Student: Which surface does this minibinder cover on its target, a peptidase C-terminal archaeal/bacterial domain-containing protein from Cyanobacteriota?

The target is: MAADDRLSSARNVGVLKGMRTFRNSVGLRDKNDYYAFSITKRSNFNLLLNGLQNNVDISLIQNGQAIASSSRKNRNLERIASTLEAGTYYVRVYQKRGGSKYQLSLKATPLVQSISPDQPISPDQPTSADLFYNNVFLSGTAAAYDCGLNNNPTSCLKFQDVSSILFSGCGQGNQIACSLLLELTEIEATARIIGMIQSF

The 77-residue starting binder is: SYEKIKKKLILKFADRLLDKVKEKKEEEDDPIYDNIIDLLEKYIEKMKGEDDLFYIFGQFVPELSNEEKEKLKDILL

Structure prediction before any mutation:
Amino acid sequence: MAADDRLSSARNVGVLKGMRTFRNSVGLRDKNDYYAFSITKRSNFNLLLNGLQNNVDISLIQNGQAIASSSRKNRNLERIASTLEAGTYYVRVYQKRGGSKYQLSLKATPLVQSISPDQPISPDQPTSADLFYNNVFLSGTAAAYDCGLNNNPTSCLKFQDVSSILFSGCGQGNQIACSLLLELTEIEATARIIGMIQSF
Amino acid sequence: SYEKIKKKLILKFADRLLDKVKEKKEEEDDPIYDNIIDLLEKYIEKMKGEDDLFYIFGQFVPELSNEEKEKLKDILL
């Protein structure tokens, strides 16, 4: 069975900086595709899987164990969003029956986890408020994409709620909230343009 | 206000998208990106005078060929 060495033959993405996009397929003779990547600092991680023809399972793996997965049957895209510590990770894309093409996008945005009120703060070190806004952002990424792509009313309300919280933080001078508001806006805008491309 | 900030953020998105298309043109050395760049520059300039920036993207996308649309989608993802 080809699966017994597939983790060791993973495509090496290297240190994940910005967004990386891969096109591939899985099927009866190639049931698994593995991607290895590294995170050097605690980061917001986003994974998008689209261009699907059939249901495809996806897992995020650390230390030989799946730490997140997505396997919904009736979606034409899959998402994983998580805060990841520094370390080595794998993505497994797999199909048990039939085959599918796919496009996999991986993105990591670094953050620093621990902030003491008494420590000197550089512009790149998050406070506890920065970590709050990071969690708020993560809660909204799927809704932002769905709102942009499908104009789903529930998703658009969630996107608006998350955007309002980030906007307030940005207006209070929190620079991470400003950056995350931009990132969330870009997720929604990207999905809207993809929806327009698919419609015209 | 949030609406003014939203406009600025969408303009930043459009500028960053243009930069990504220019980078892709340099990487692939493919003239297909030239029309995407020309149209995107034209519509970014139009966006500066409008309140509904996604209305402008609704005008831009149909001017692309199917191949140009696929290239743009690749860059967006």

Tutor: It covers a largely hydrophobic, helical surface running from target Leu181 to Phe200, plus a patch around Phe167. All structures and outcomes here are computed, and none has been checked by experiment.

Student: What happens with the binder substitutions I5M, D74Q and L77F?

Tutor: The design ranks about the same, so the baseline stays. Met5 and Phe77 keep the packing against target Phe167 and Ile194. A salt bridge to target Arg23 and a backbone hydrogen bond to Ser105 disappear, suggesting neither is essential.

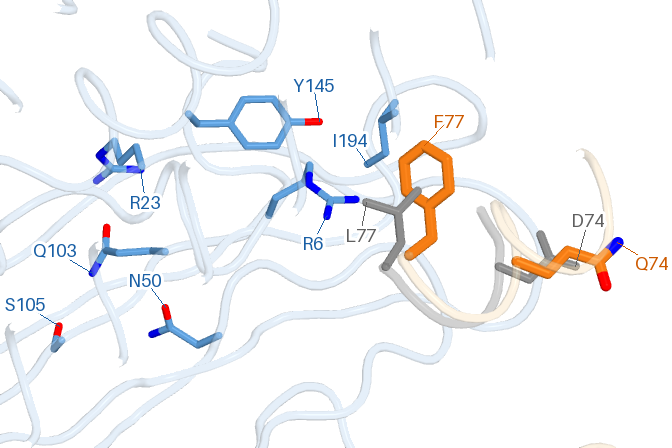
L77F and D74Q near target Arg23, Ser105 and Ile194, with old side chains gray, new ones orange and target residues blue. Throughout, dashed lines are the polar contacts of just the one model drawn; the description keeps to bonds found in a majority of the models.

Student: And L76T, in helix 4?

Tutor: It is predicted to bind far worse. Leu76 rests against target Thr190 and Ile193, whereas threonine only grazes Ile194. It is probably too short and polar to fill that space.

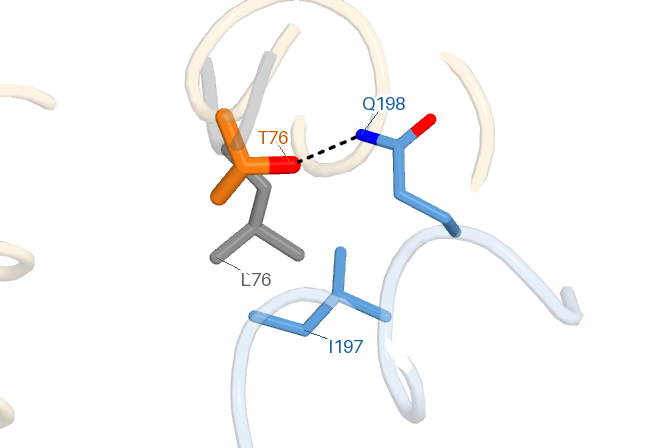
L76T with target Ile197 and Gln198.

Student: What about K12Y, F13K and L77I?

Tutor: This ranks far worse. Originally, binder Lys12 meets target Leu182, Leu77 meets Ile194, and Phe13 spans Glu186, Ala189, Thr190 and Ile193. The variant cannot be placed reliably. Burying a charge at position 13 may be costly, though that substitution isn't isolated.

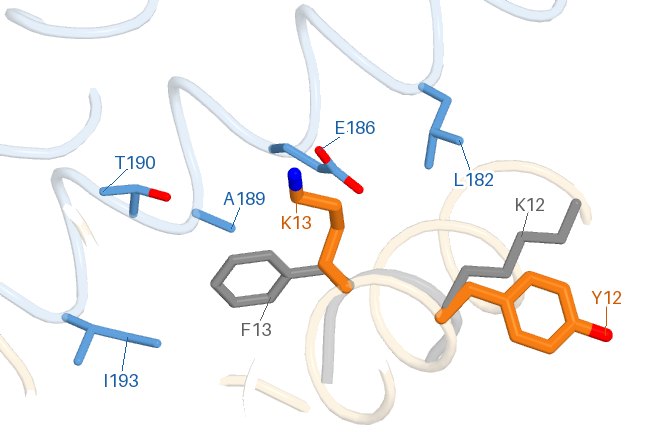
F13K and K12Y overlaid on the earlier pose, beside target Leu182, Glu186 and Ile193.

Student: How do K73V, L76F and L77Y fare?

Tutor: The modelled interaction gets weaker. Phe76 keeps leucine's partners and adds target Ile194, but its neighbours leave that residue: Val73 for Ile197, and Tyr77 for target Thr21 and Gln103. The bulkier rings may disturb helix 4's fit.

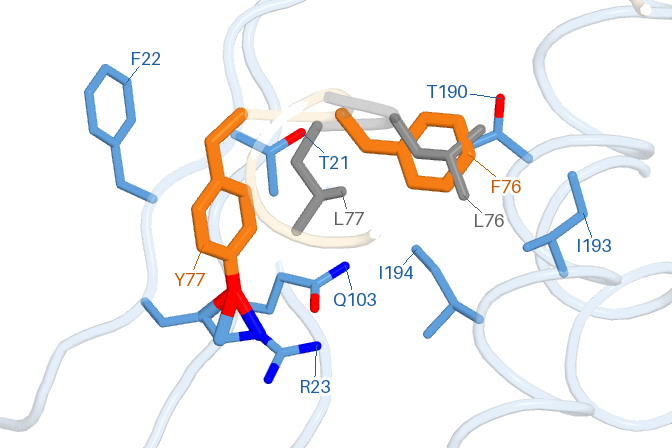
L77Y and L76F with target Thr21, Gln103, Thr190 and Ile194.

Student: What do F54L, F57R and L76I do?

Tutor: They are expected to reduce affinity sharply. In the baseline, Phe54 and Phe57 of helix 3 share target Met196, while Phe57 and Leu76 share Ile193. No dependable binding arrangement emerges afterwards, perhaps because two rings are lost and a charge enters a greasy patch.

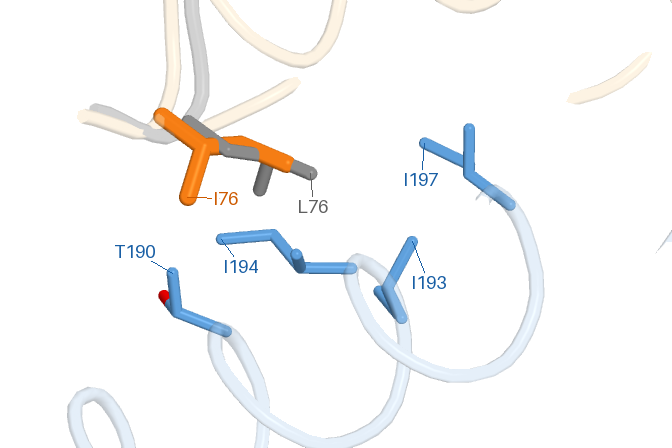
L76I overlaid on the earlier pose, near target Thr190, Ile193 and Ile194.

Student: And F13M, F57N and K69R?

Tutor: The design ranks far worse. Both original phenylalanines lie against target Ile193, and Lys69 against Ile197. The new contacts are too uncertain to read, but removing both rings plausibly undermines the hydrophobic centre.

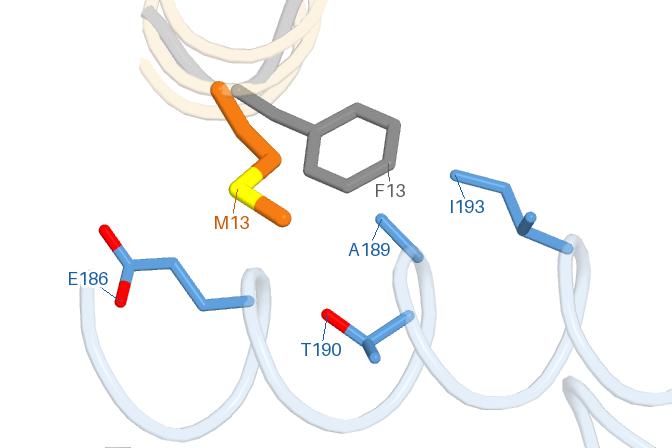
F13M with target Glu186, Ala189, Thr190 and Ile193.

Student: How about L9Q, F57I and L77I?

Tutor: Together they are predicted to diminish binding. Gln9 keeps target Leu182 and Thr185 but loses Leu181. Ile57 keeps Ile193 but loses Met196, and Ile77 trades Ile194 for target Met19. Thinner coverage of the main hydrophobic surface is a likely cause.

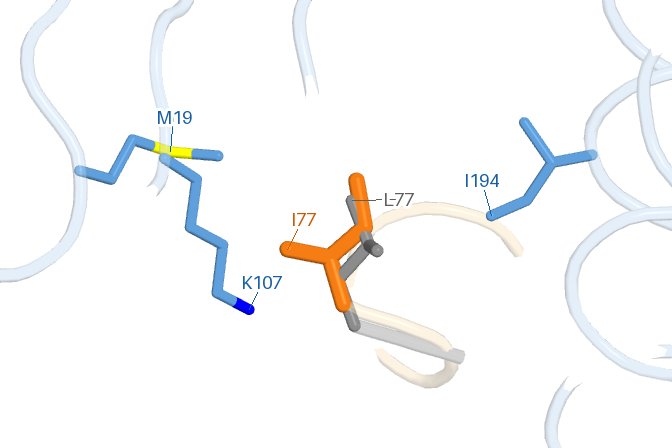
L77I with target Met19, Lys107 and Ile194.

Student: What does V61I do, in helix 3?

Tutor: It is expected to enhance affinity, and this design becomes the baseline. Valine touches target Met196 and Ile197; isoleucine keeps both and reaches Phe200. One extra carbon apparently extends the packing while preserving the branched shape.

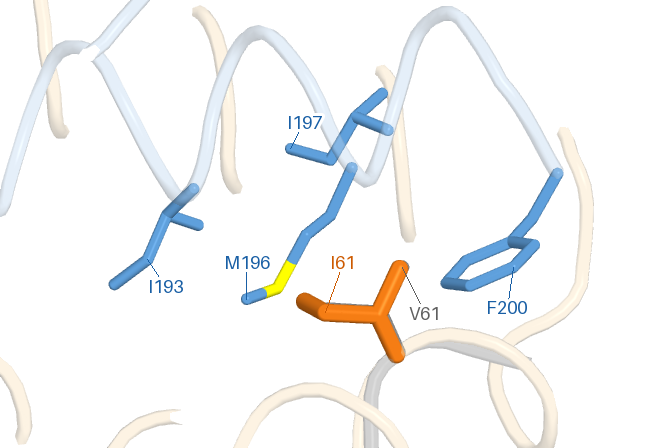
V61I with target Met196, Ile197 and Phe200.

Student: And Y2R, K73E and L76V?

Tutor: The modelled interaction gets much weaker. Arg2 and Glu73 add hydrogen bonds to target Ser164 and Gln198, but Val76 loses Thr190, the binder shifts, and its Phe57 leaves Met196. The polar gains seem a poor exchange for that packing.

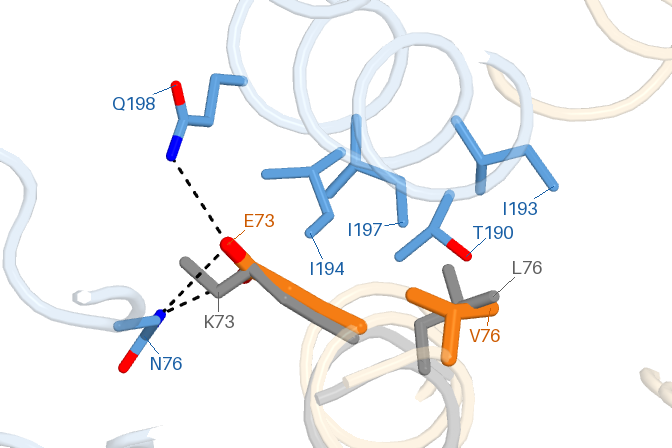
L76V and K73E with target Thr190, Ile193, Ile194 and Gln198.

Student: What comes of L9M, D52Y and L72A?

Tutor: They are predicted to diminish binding greatly. Beforehand, Leu9 covers target Leu181, Leu182 and Thr185, Leu72 meets Ile197, and Asp52, in a binder loop, has no steady partner. The variant's placement is unresolved. Alanine might leave a cavity, but the contacts cannot single out a cause.

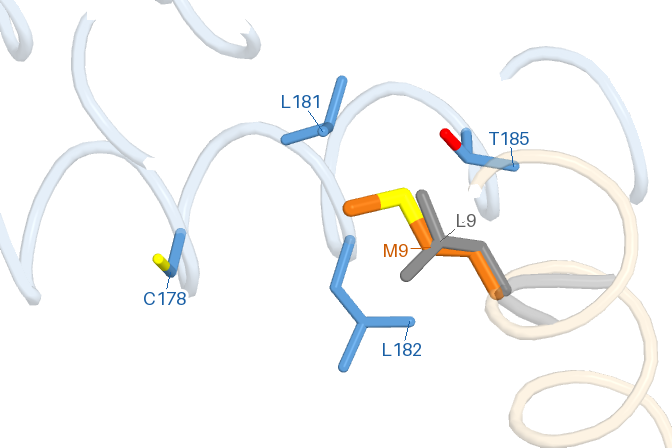
L9M overlaid on the earlier pose, beside target Leu181, Leu182 and Thr185.

Student: What about K6R, G58Y and K69R?

Tutor: This design ranks better, and all three carry forward. Arg6, like the lysine, sits near the target's positive Arg192, but adds a salt bridge to Glu188. Tyr58 lies against target Met196, which glycine hardly reaches. Arg69 keeps Ile197 and swaps a hydrogen bond to Phe200's backbone for packing on that residue. Charge pairing and fuller coverage may both help.

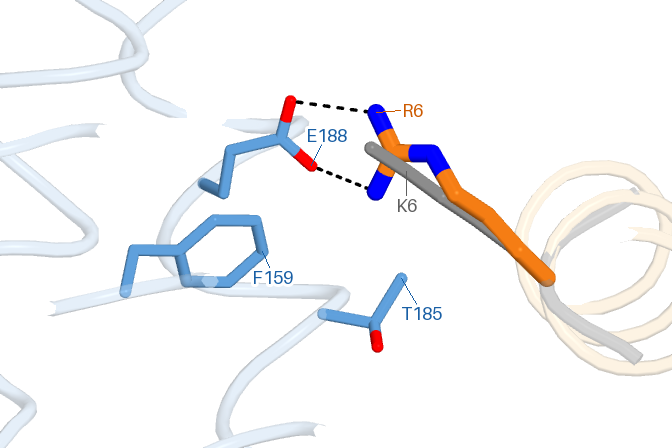
K6R with target Phe159, Thr185 and Glu188.

Student: And F13I alone, in helix 1?

Tutor: It is predicted to bind far worse. Isoleucine retains target Glu186 but loses Ala189, Thr190 and Ile193, and binder Leu9, Lys12 and Arg69 lose contacts too. Hydrophobicity alone seems insufficient without the ring's breadth and reach.

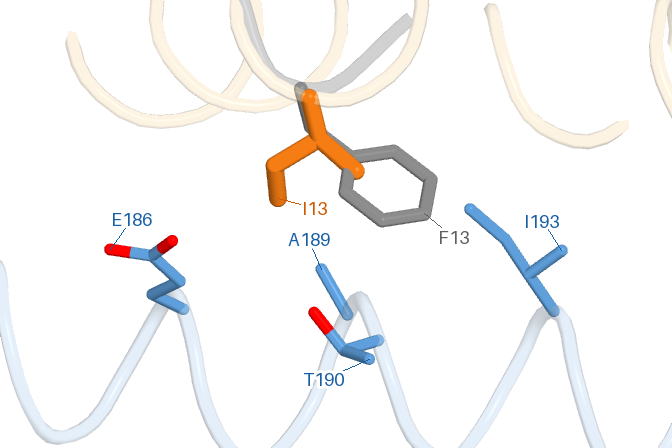
F13I with target Glu186, Ala189, Thr190 and Ile193.

Student: How do K4E, L9N and P62S fare?

Tutor: The modelled interaction gets stronger, making this the baseline. Position 4 still has no steady target contact, Asn9 loses Leu181, and Ser62 touches Phe200 as proline does. Those contacts don't explain the gain. It may be indirect: binder Tyr58 gains Phe200 and Ile61 gains Ile193, although Arg69 loses Ile197.

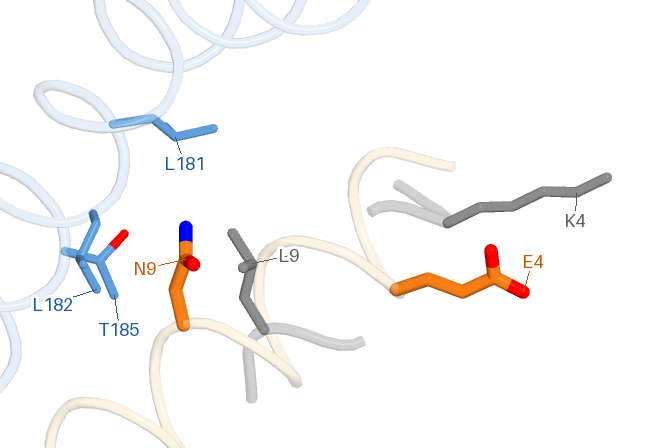
L9N and K4E with target Leu181, Leu182 and Thr185.

Student: What happens with R69K, E70K and K73L?

Tutor: Predicted binding is essentially unchanged, and the baseline stays. Lys69 keeps target Phe200, and position 70 remains without a steady partner. Leu73 adds Ile194, perhaps offset by binder Leu77 losing that residue and Ile61 losing Met196.

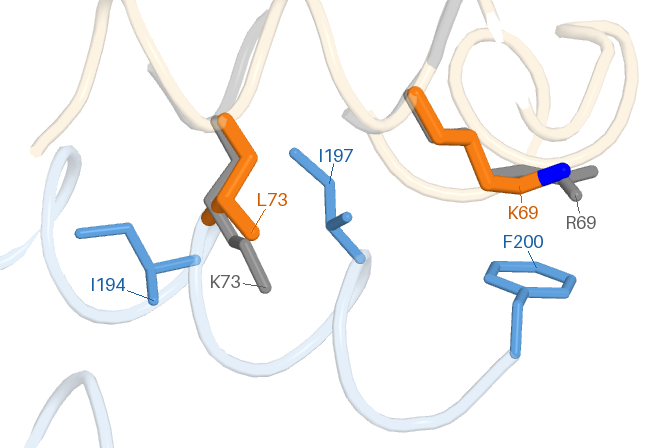
K73L and R69K with target Ile194, Ile197 and Phe200.

Student: And K12L, F13N and L72V?

Tutor: They are expected to reduce affinity greatly. Val72 keeps target Ile197, but Leu12 loses Leu182 and Asn13 merely brushes the phenylalanine's site. The binder shifts, and its Ile61 leaves Ile193 and Met196. This fits a need for the ring at 13, though the other substitutions may contribute.

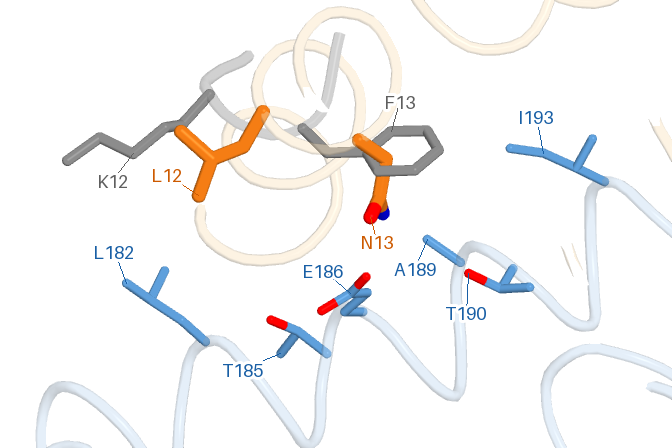
F13N and K12L with target Leu182, Glu186, Ala189 and Thr190.

Student: Which design ranks best overall?

Tutor: The one carrying K4E, K6R, L9N, G58Y, V61I, P62S and K69R. It ranks far better than the start, with a confidently predicted interface.

Its sequence is: SYEEIRKKNILKFADRLLDKVKEKKEEEDDPIYDNIIDLLEKYIEKMKGEDDLFYIFYQFISELSNEEREKLKDILL

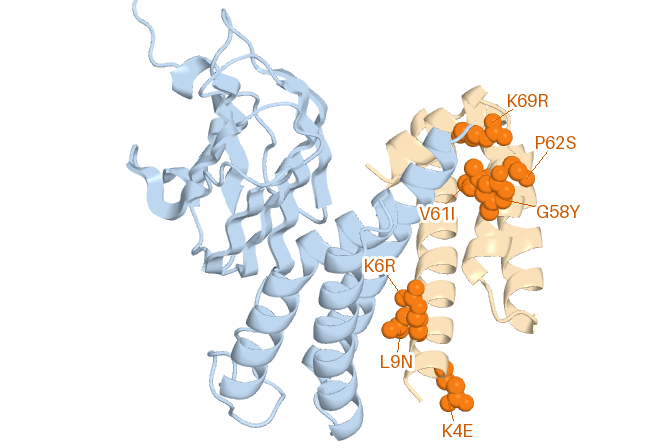
The final complex, with the target pale blue, the binder pale orange and side chains that differ from the start as orange spheres.

Student: So what does this target want from a binder?

Tutor: The predictions favor broad hydrophobic coverage from target Ala189 to Phe200. Single substitutions give the clearest evidence: phenylalanine at binder position 13, leucine at 76 and isoleucine at 61. Grouped substitutions suggest, less firmly, aromatic rings at 54, 57 and 58 around target Met196, and leucine at 72 against Ile197.

At the edges, the best model pairs binder Arg6 and Arg16 with target Glu188 and Glu186, and accepts small polar residues at 9 and 62. The predictions disfavor smaller or polar side chains at 13, 57 and 76, and trading central packing for peripheral hydrogen bonds.